Student: The target is a bacterial peptidase M23 domain-containing protein.

Target sequence: MGKNILQSPTGQGVRVDNMGDGHYGAQRNRNGHTYPHKGVDFLCKPGQSVVSPISGTITRLARPYSKGPYSGCVIENKKIKIKMFYVDVPPQAAGKAVFRGEHIGIAQDISLKYGREMKPHIHMQVERVDPELLLQEGL

Starting nanobody, numbered sequentially along the chain: QVQLQESGGGLVQPGGSLRLSCAASGSISNVKAMGWYRQPPGKQREWVATILSNGQINYADSVKGRFAISRDNAKNTVYLQMNDLKPEDTAVYYCNAFTRYGTSWGQGTQVTVSS

Structure prediction before any mutation:
Amino acid sequence: MGKNILQSPTGQGVRVDNMGDGHYGAQRNRNGHTYPHKGVDFLCKPGQSVVSPISGTITRLARPYSKGPYSGCVIENKKIKIKMFYVDVPPQAAGKAVFRGEHIGIAQDISLKYGREMKPHIHMQVERVDPELLLQEGL
Amino acid sequence: QVQLQESGGGLVQPGGSLRLSCAASGSISNVKAMGWYRQPPGKQREWVATILSNGQINYADSVKGRFAISRDNAKNTVYLQMNDLKPEDTAVYYCNAFTRYGTSWGQGTQVTVSS
């Protein structure tokens, strides 16, 4: 019996709304083009605390778009690398160590970009994982 | 740097009310959000409520409808009005300020709801 590897960044469930299913692998449709969701969309309330899913280092800030106010970060250790979007993380956090569950920033409101049918959420994506970590969880 | 001073905690019976205050001082011009968090006995600190610099307010589901956050800009003070208090609201309550440079925390104030 393994332990949970990741802590939810918001403590809320996965987004499901009229704009889409936030589960990993859920079908996305854009102008007739189908592709799978590469992360998980966790529901959030704008301004709420967002916490680190892992202990590690915030290695850089990240942006989901080339322009605009939305941001995020990459957090990693030797075993796993996580990218998150729609969280406001101070630029000075880059390079700093964080513990699993530590407050790292506040949730942004992505519904302001896509409309009220899309519930605010944090996108979280696993970029890299050591397969031996998954053996410890007893998949 | 932002300094935060909490007050207003105490002992109250279930169904009662308390009002917490958080006075902010220092480099307050860069504050993007102020809010309240709590740490129940034996649990991790959890978010309660936030007021953003643009005036937007959000609450955790467990307190929505019972708690109200507000701000007095002239005093640089944020309040948490807690009504219909329940034993599960027992916690150390922390004020928080989020800035472009990081997060500042108050010292915490104990709220105990006992039957």
């Amino acid at each position: 019996m393994g332990k949970n590897i990741l802590q939810s960044p918001t403590g809320q469930g996965v987004r499901v709304d009229n704009m889409g299913d936030g589960h990993y692998g859920a079908q996305r449709n854009r102008n007739g083009h189908t592709y799978p969701h590469k992360g998980v969309d966790f529901l959030c309330k704008p301004g709420q605390s967002v916490v680190s899913p892992i202990s590690g280092t915030i290695t850089r800030l990240a942006r989901p778009y080339s322009k605009g106010p939305y941001s995020g970060c990459v957090i990693e250790n030797k075993k796993i690398k996580i990218k998150m979007f729609y969280v406001d993380v101070p630029p000075q956090a880059a390079g700093k160590a964080v513990f699993r569950g530590e407050h790292i920033g506040i949730a942004q409101d992505i519904s302001l970009k896509y409309g009220r049918e899309m519930k605010p959420h944090i996108h979280m994506q696993v970029e890299r994982v050591d397969p031996e970590l998954l053996l410890q969880e007893g998949l | 740097q932002v300094q935060l001073q909490e007050s207003g905690g105490g002992l109250v019976q279930p169904g009662g009310s308390l009002r917490l205050s958080c006075a902010a001082s220092g480099s307050i011009s860069n504050v993007k959000a102020m809010g309240w968090y709590r740490q129940p006995p034996g649990k991790q600190r959890e978010w309660v409520a936030t007021i953003l610099s643009n005036g937007q307010i959000n609450y955790a589901d467990s307190v929505k409808g019972r708690f109200a956050i507000s701000r007095d800009n002239a005093k640089n003070t944020v309040y948490l009005q807690m009504n219909d208090l329940k034993p599960e609201d027992t916690a150390v309550y922390y004020c928080n300020a989020f800035t472009r440079y990081g997060t500042s925390w108050g010292q915490g104030t104990q709220v105990t709801v006992s039957s």

Every structure and every change in binding here comes from computation, not measurement.

What does T50M do to the starting design?

Tutor: Predicted affinity decreases sharply. T50, in the binder's CDR2, rests against the target's G47 and hydrogen-bonds to its backbone. With methionine, the complex cannot be placed with confidence. Glycine lets a partner come very close to the main chain, so a longer residue with no hydroxyl probably fits badly.

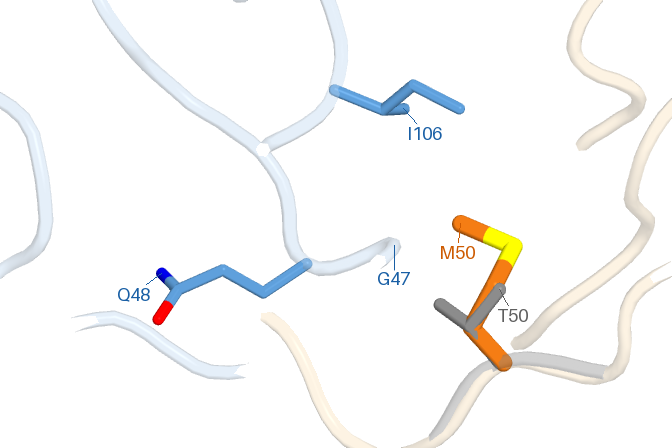
T50M laid onto the earlier pose near target G47, Q48 and I106, with the old side chain gray, the new one orange and target residues blue. Throughout, dashed lines are the polar contacts of just the one model drawn; some don't hold up in repeat predictions, and the text doesn't count them.

Student: And T50F, at the same position?

Tutor: Predicted binding is again much weaker, and no reliable pose emerges. Phenylalanine, like methionine, adds bulk and cannot replace threonine's hydrogen bond to target G47. Either could be the cause, since both edits change size and polarity together. The starting design remains the running best.

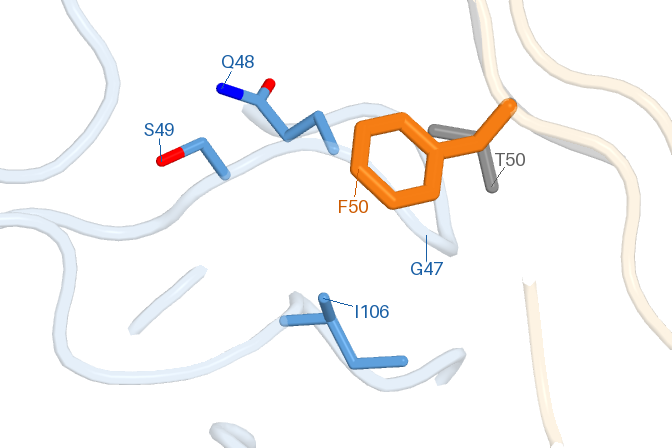
T50F laid onto the earlier pose, with target G47, Q48, S49 and I106.

Student: What about F98V in CDR3?

Tutor: It greatly reduces predicted binding. The binder's F98 lies against target D88, P90, G105 and I106, while the valine design has no dependable pose. A short, branched side chain probably cannot cover the surface that a flat ring does, and F98 stays.

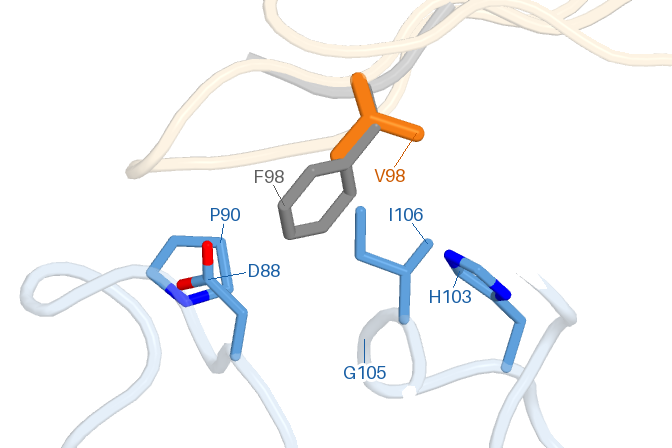
F98V laid onto the earlier pose, among target D88, P90, H103, G105 and I106.

Student: How does Q56Y fare?

Tutor: Predicted affinity decreases. Q56, in the binder's CDR2, only grazes target P46 and D109. The tyrosine hydrogen-bonds to target Q7 and the backbone of S8, and packs against T10 and G11. However, the whole nanobody sits differently, so these contacts belong to another arrangement and are not simple additions to the old interface. The edit is dropped.

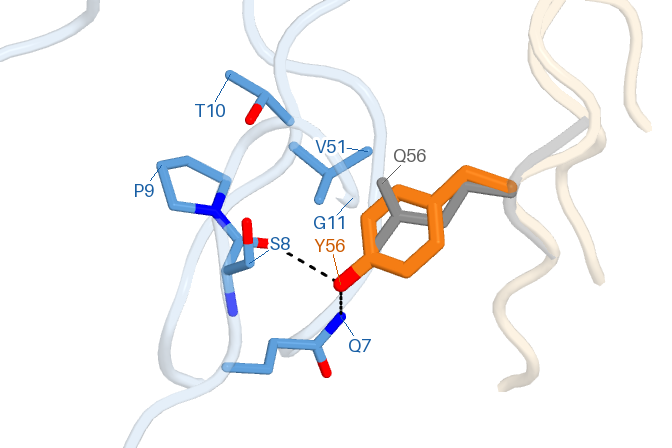
Q56Y with the old binder laid onto the new pose, showing target Q7, S8, P9, T10, G11 and V51.

Student: What happens with Y59D+G102Y?

Tutor: Predicted binding is improved, and this design becomes the running best. Binder position 59, in CDR2, keeps its backbone hydrogen bond to target K45. In CDR3, G102 hardly reaches target P90, whereas tyrosine supplies a side chain that packs against Q92. The binder's K64 also ends up near target K45, a potentially unfavorable pairing of positive charges. The new packing may help, but this design alone cannot separate the edits.

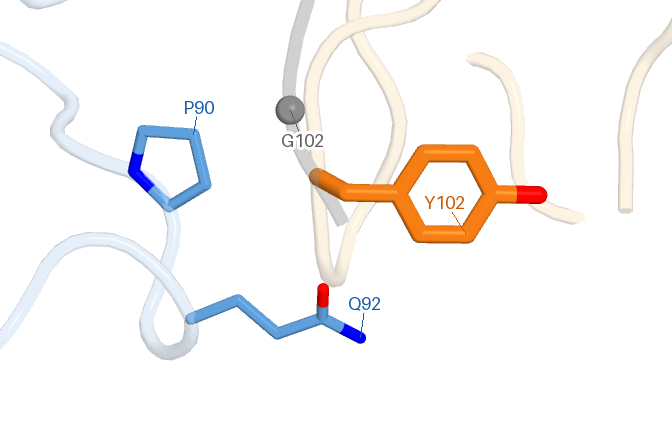
The G102Y edit beside target P90 and Q92.

Student: What does Y101W do on top of that?

Tutor: Predicted affinity increases, so W101 is carried forward. With either residue, the backbone at this CDR3 position hydrogen-bonds to the backbone of target Q92. Tryptophan also lies against P91, in a short target helix. Aromatic rings often pack well on proline, though seeing that contact does not establish that it causes the gain.

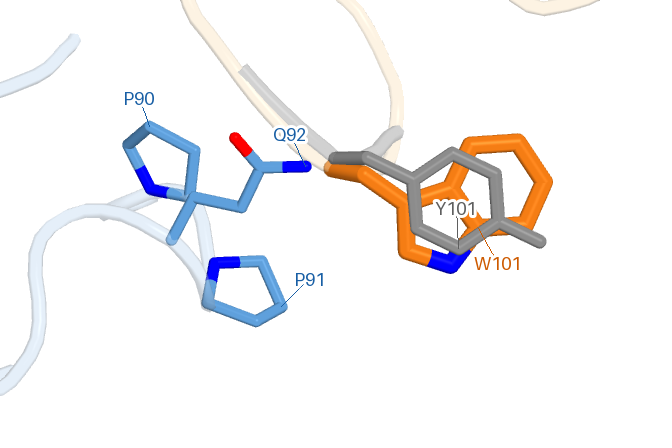
Y101W next to target P90, P91 and Q92.

Student: What is the result of Y102F+T103R?

Tutor: Predicted binding is far weaker, so neither edit is kept. In the running best, the binder's Y102 packs against target Q92, and its T103 just brushes target P90 and H103. After the edits, the pose is too uncertain to read contacts from. A long, charged arginine might be hard to accommodate, but the loss of tyrosine's hydroxyl could also contribute.

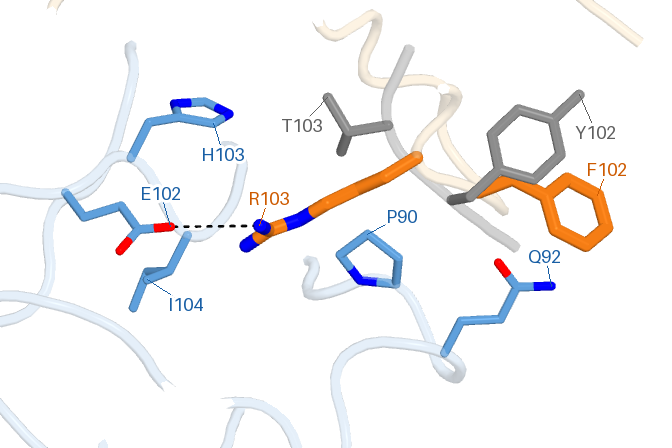
Y102F+T103R with target P90, Q92, E102, H103 and I104.

Student: How about F98H?

Tutor: Predicted affinity increases greatly, and H98 joins the running best. Histidine keeps phenylalanine's packing against target D88, P90 and I106, gives up the contact with G105, and adds a hydrogen bond to D88. The likely reason is that this patch is partly nonpolar and partly acidic. Valine offers it no ring, phenylalanine offers a ring, and histidine offers a ring that can also donate a hydrogen bond.

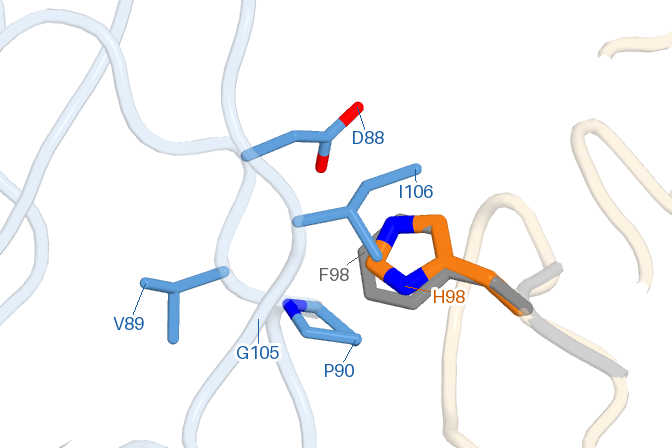
F98H among target D88, V89, P90, G105 and I106.

Student: What does W101F change?

Tutor: Predicted binding is essentially unchanged, and W101 stays. Phenylalanine retains the backbone hydrogen bond to target Q92 but loses the packing against P91, so that packing appears dispensable. Tryptophan and phenylalanine both lack tyrosine's hydroxyl, which may be relevant, but the contacts do not explain the earlier gain.

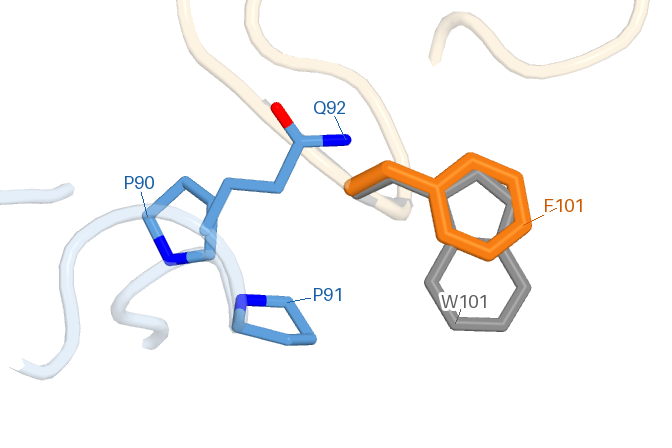
W101F beside target P90, P91 and Q92.

Student: And N96D+R100Q, both in CDR3?

Tutor: There is no appreciable change in predicted affinity. Binder residue 96 only skims target H103, whether asparagine or aspartate. The binder's R100 lightly touches target P90 and P91, and glutamine keeps just the light touch on P91. The pair makes the loop more negative, but these side chains seem too peripheral for that to matter. The running best stands.

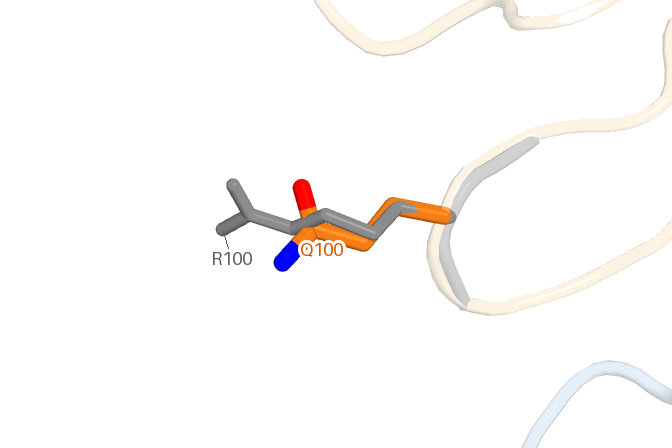
The binder's R100Q edit, with no target residue close enough to be drawn.

Student: What comes of N58D?

Tutor: Predicted binding is greatly reduced, and the edit is discarded. N58, in the binder's CDR2, packs against target K45 and hydrogen-bonds to the backbone of P46. Aspartate keeps the packing but not the bond. The pose also shifts, and the binder's framework Q44 loses contact with target G101.

Aspartate is about the size of asparagine, so its charge is a likelier problem than its shape. Even with a lysine nearby it forms no salt bridge, and a carboxylate may be costly to hold so near the target's main chain.

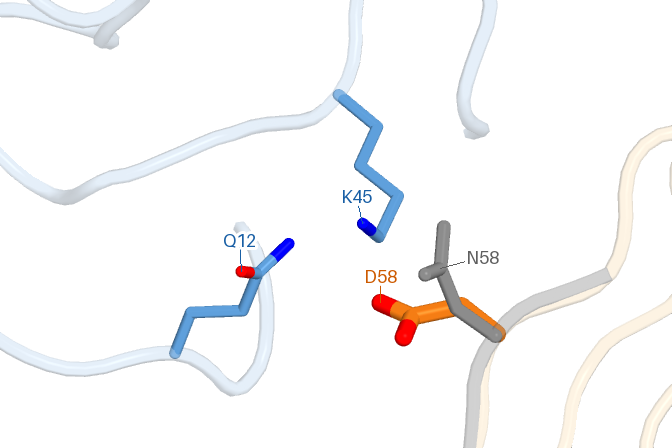
N58D with the old binder laid onto the new pose, showing target Q12 and K45.

Student: What about N58F+T99W?

Tutor: Predicted binding is weaker, so N58 and T99 remain. Phenylalanine packs against target P46, without asparagine's hydrogen bond or its contact with K45. In CDR3, T99 has only a glancing contact with target P90, and tryptophan finds no lasting partner.

Elsewhere, the binder's Q1 gains a hydrogen bond to target Q92, and its T103 packs against P90. Binder Q44 trades its contact with target G101 for a hydrogen bond to Q7. These additions evidently do not compensate, and the loss cannot be assigned to either edit alone.

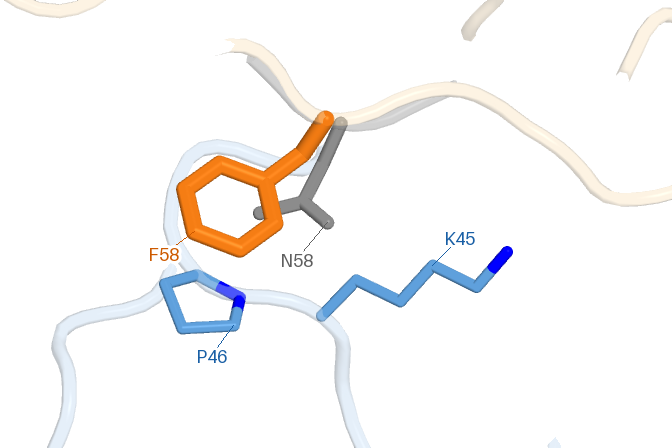
The N58F edit beside target K45 and P46.

Student: How does L52N+Y102N turn out?

Tutor: Predicted affinity decreases steeply, and the running best holds. L52, in the binder's CDR2, sits at the edge of contact with target G47 and I106. The edited nanobody adopts a different pose, in which N52 packs against target S49. Its N102 has no steady contact in place of tyrosine's packing on Q92. Both edits swap a larger side chain for a small amide, and either could unsettle the pose.

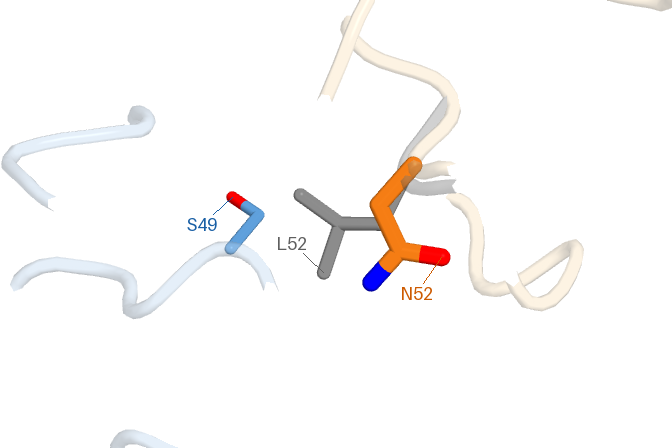
The L52N edit with the old binder laid onto the new pose, showing target S49.

Student: And L52R by itself?

Tutor: Predicted binding is much weaker, with no trustworthy pose, so L52 is retained. Although leucine makes little contact with target G47 and I106, a long, charged side chain may be unwelcome beside that nonpolar spot. Leucine might also help shape CDR2. Either reading would fit the asparagine design too, and light contact clearly does not guarantee freedom to edit.

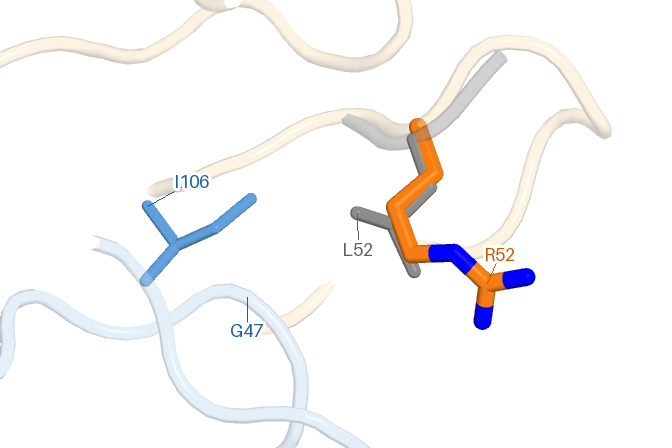
L52R laid onto the earlier pose, near target G47 and I106.

Student: What does N58V do?

Tutor: Predicted affinity stays about the same, and the running best keeps N58. Valine packs against target K45 and G47, with no hydrogen bond to P46. In the framework, binder Y37 gains a hydrogen bond to target H103, while binder W47 loses its packing on K45. The P46 bond is therefore replaceable, and its loss alone is unlikely to explain the aspartate result. A compact, uncharged side chain seems to be what suits this position.

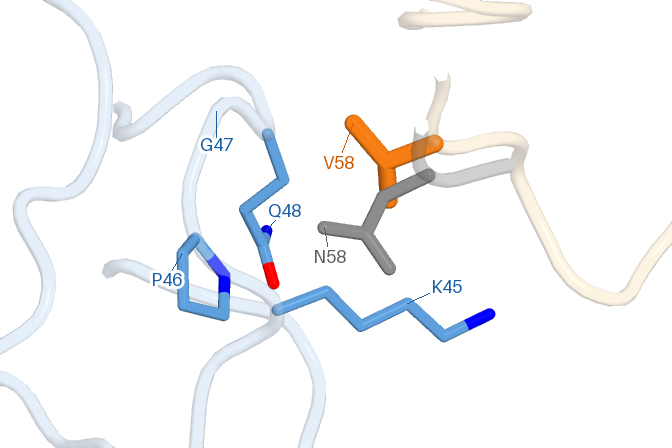
N58V with target K45, P46, G47 and Q48.

Student: What about D59Y, which restores the starting residue?

Tutor: Predicted binding is effectively unchanged, and D59 stays. Both residues hydrogen-bond to target K45 through the binder's backbone, which needs no particular side chain. This suggests that G102Y supplied the gain in Y59D+G102Y, although the comparison is now made with H98 and W101 present.

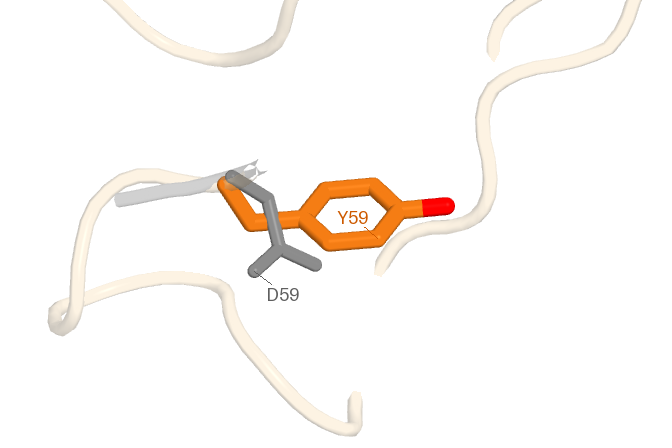
D59Y, with no target residue near enough to be drawn.

Student: And D59N+Y102D?

Tutor: Predicted affinity holds roughly level, so the running best is not replaced. The binder's N59 preserves the backbone bond to target K45, and its D102 packs against Q92 as tyrosine does. An aromatic ring is apparently unnecessary at 102, at least alongside N59. Having a side chain that reaches Q92 may matter more than its type.

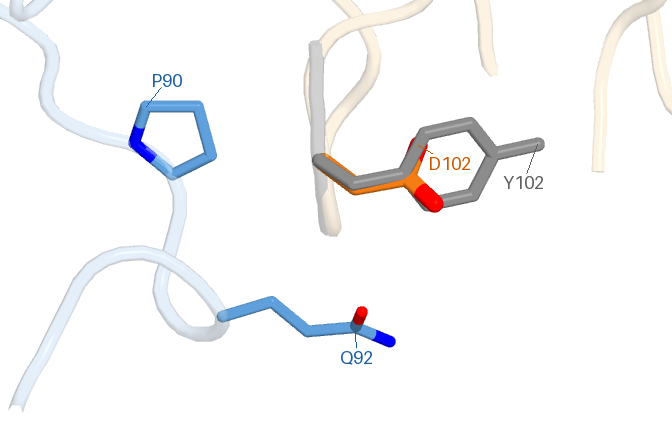
The Y102D edit beside target P90 and Q92.

Student: Which design is best overall?

Tutor: The one carrying Y59D+F98H+Y101W+G102Y. Its predicted binding is much stronger than the starting design's, and its interface is modelled with confidence.

Final sequence: QVQLQESGGGLVQPGGSLRLSCAASGSISNVKAMGWYRQPPGKQREWVATILSNGQINDADSVKGRFAISRDNAKNTVYLQMNDLKPEDTAVYYCNAHTRWYTSWGQGTQVTVSS

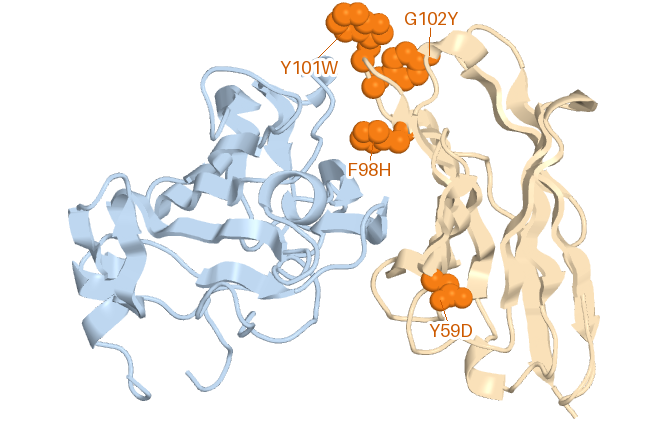
The whole final complex, with the target pale blue, the binder pale orange and the side chains that differ from the start as orange spheres.

Student: What does this target want from a binder?

Tutor: The predictions favor a binder that holds two patches. At the target's D88, P90 and I106, they favor a ring at binder position 98, especially histidine with its hydrogen bond to D88. Nearby, binder 101 bonds through its backbone to target Q92 and does well as tryptophan or phenylalanine. Position 102 seems to benefit from a side chain that reaches Q92, as tyrosine and aspartate do.

Along the target's K45 to S49, they favor small, hydroxyl-bearing threonine at binder 50, leucine at 52, and a compact neutral residue such as asparagine or valine at 58. Position 59 works through its backbone and tolerates varied side chains.

The modelled interface also includes salt bridges from binder K32 to target D88 and from binder D61 to target K45. Framework residues Y37, Q44, W47 and W105 add packing. None of these is edited, so their individual importance is untested.

The predictions argue against bulky nonpolar residues at binder 50, arginine at 52, tyrosine at 56, aspartate at 58 and valine at 98. They also disfavor Y102F+T103R, N58F+T99W and L52N+Y102N, though only as pairs.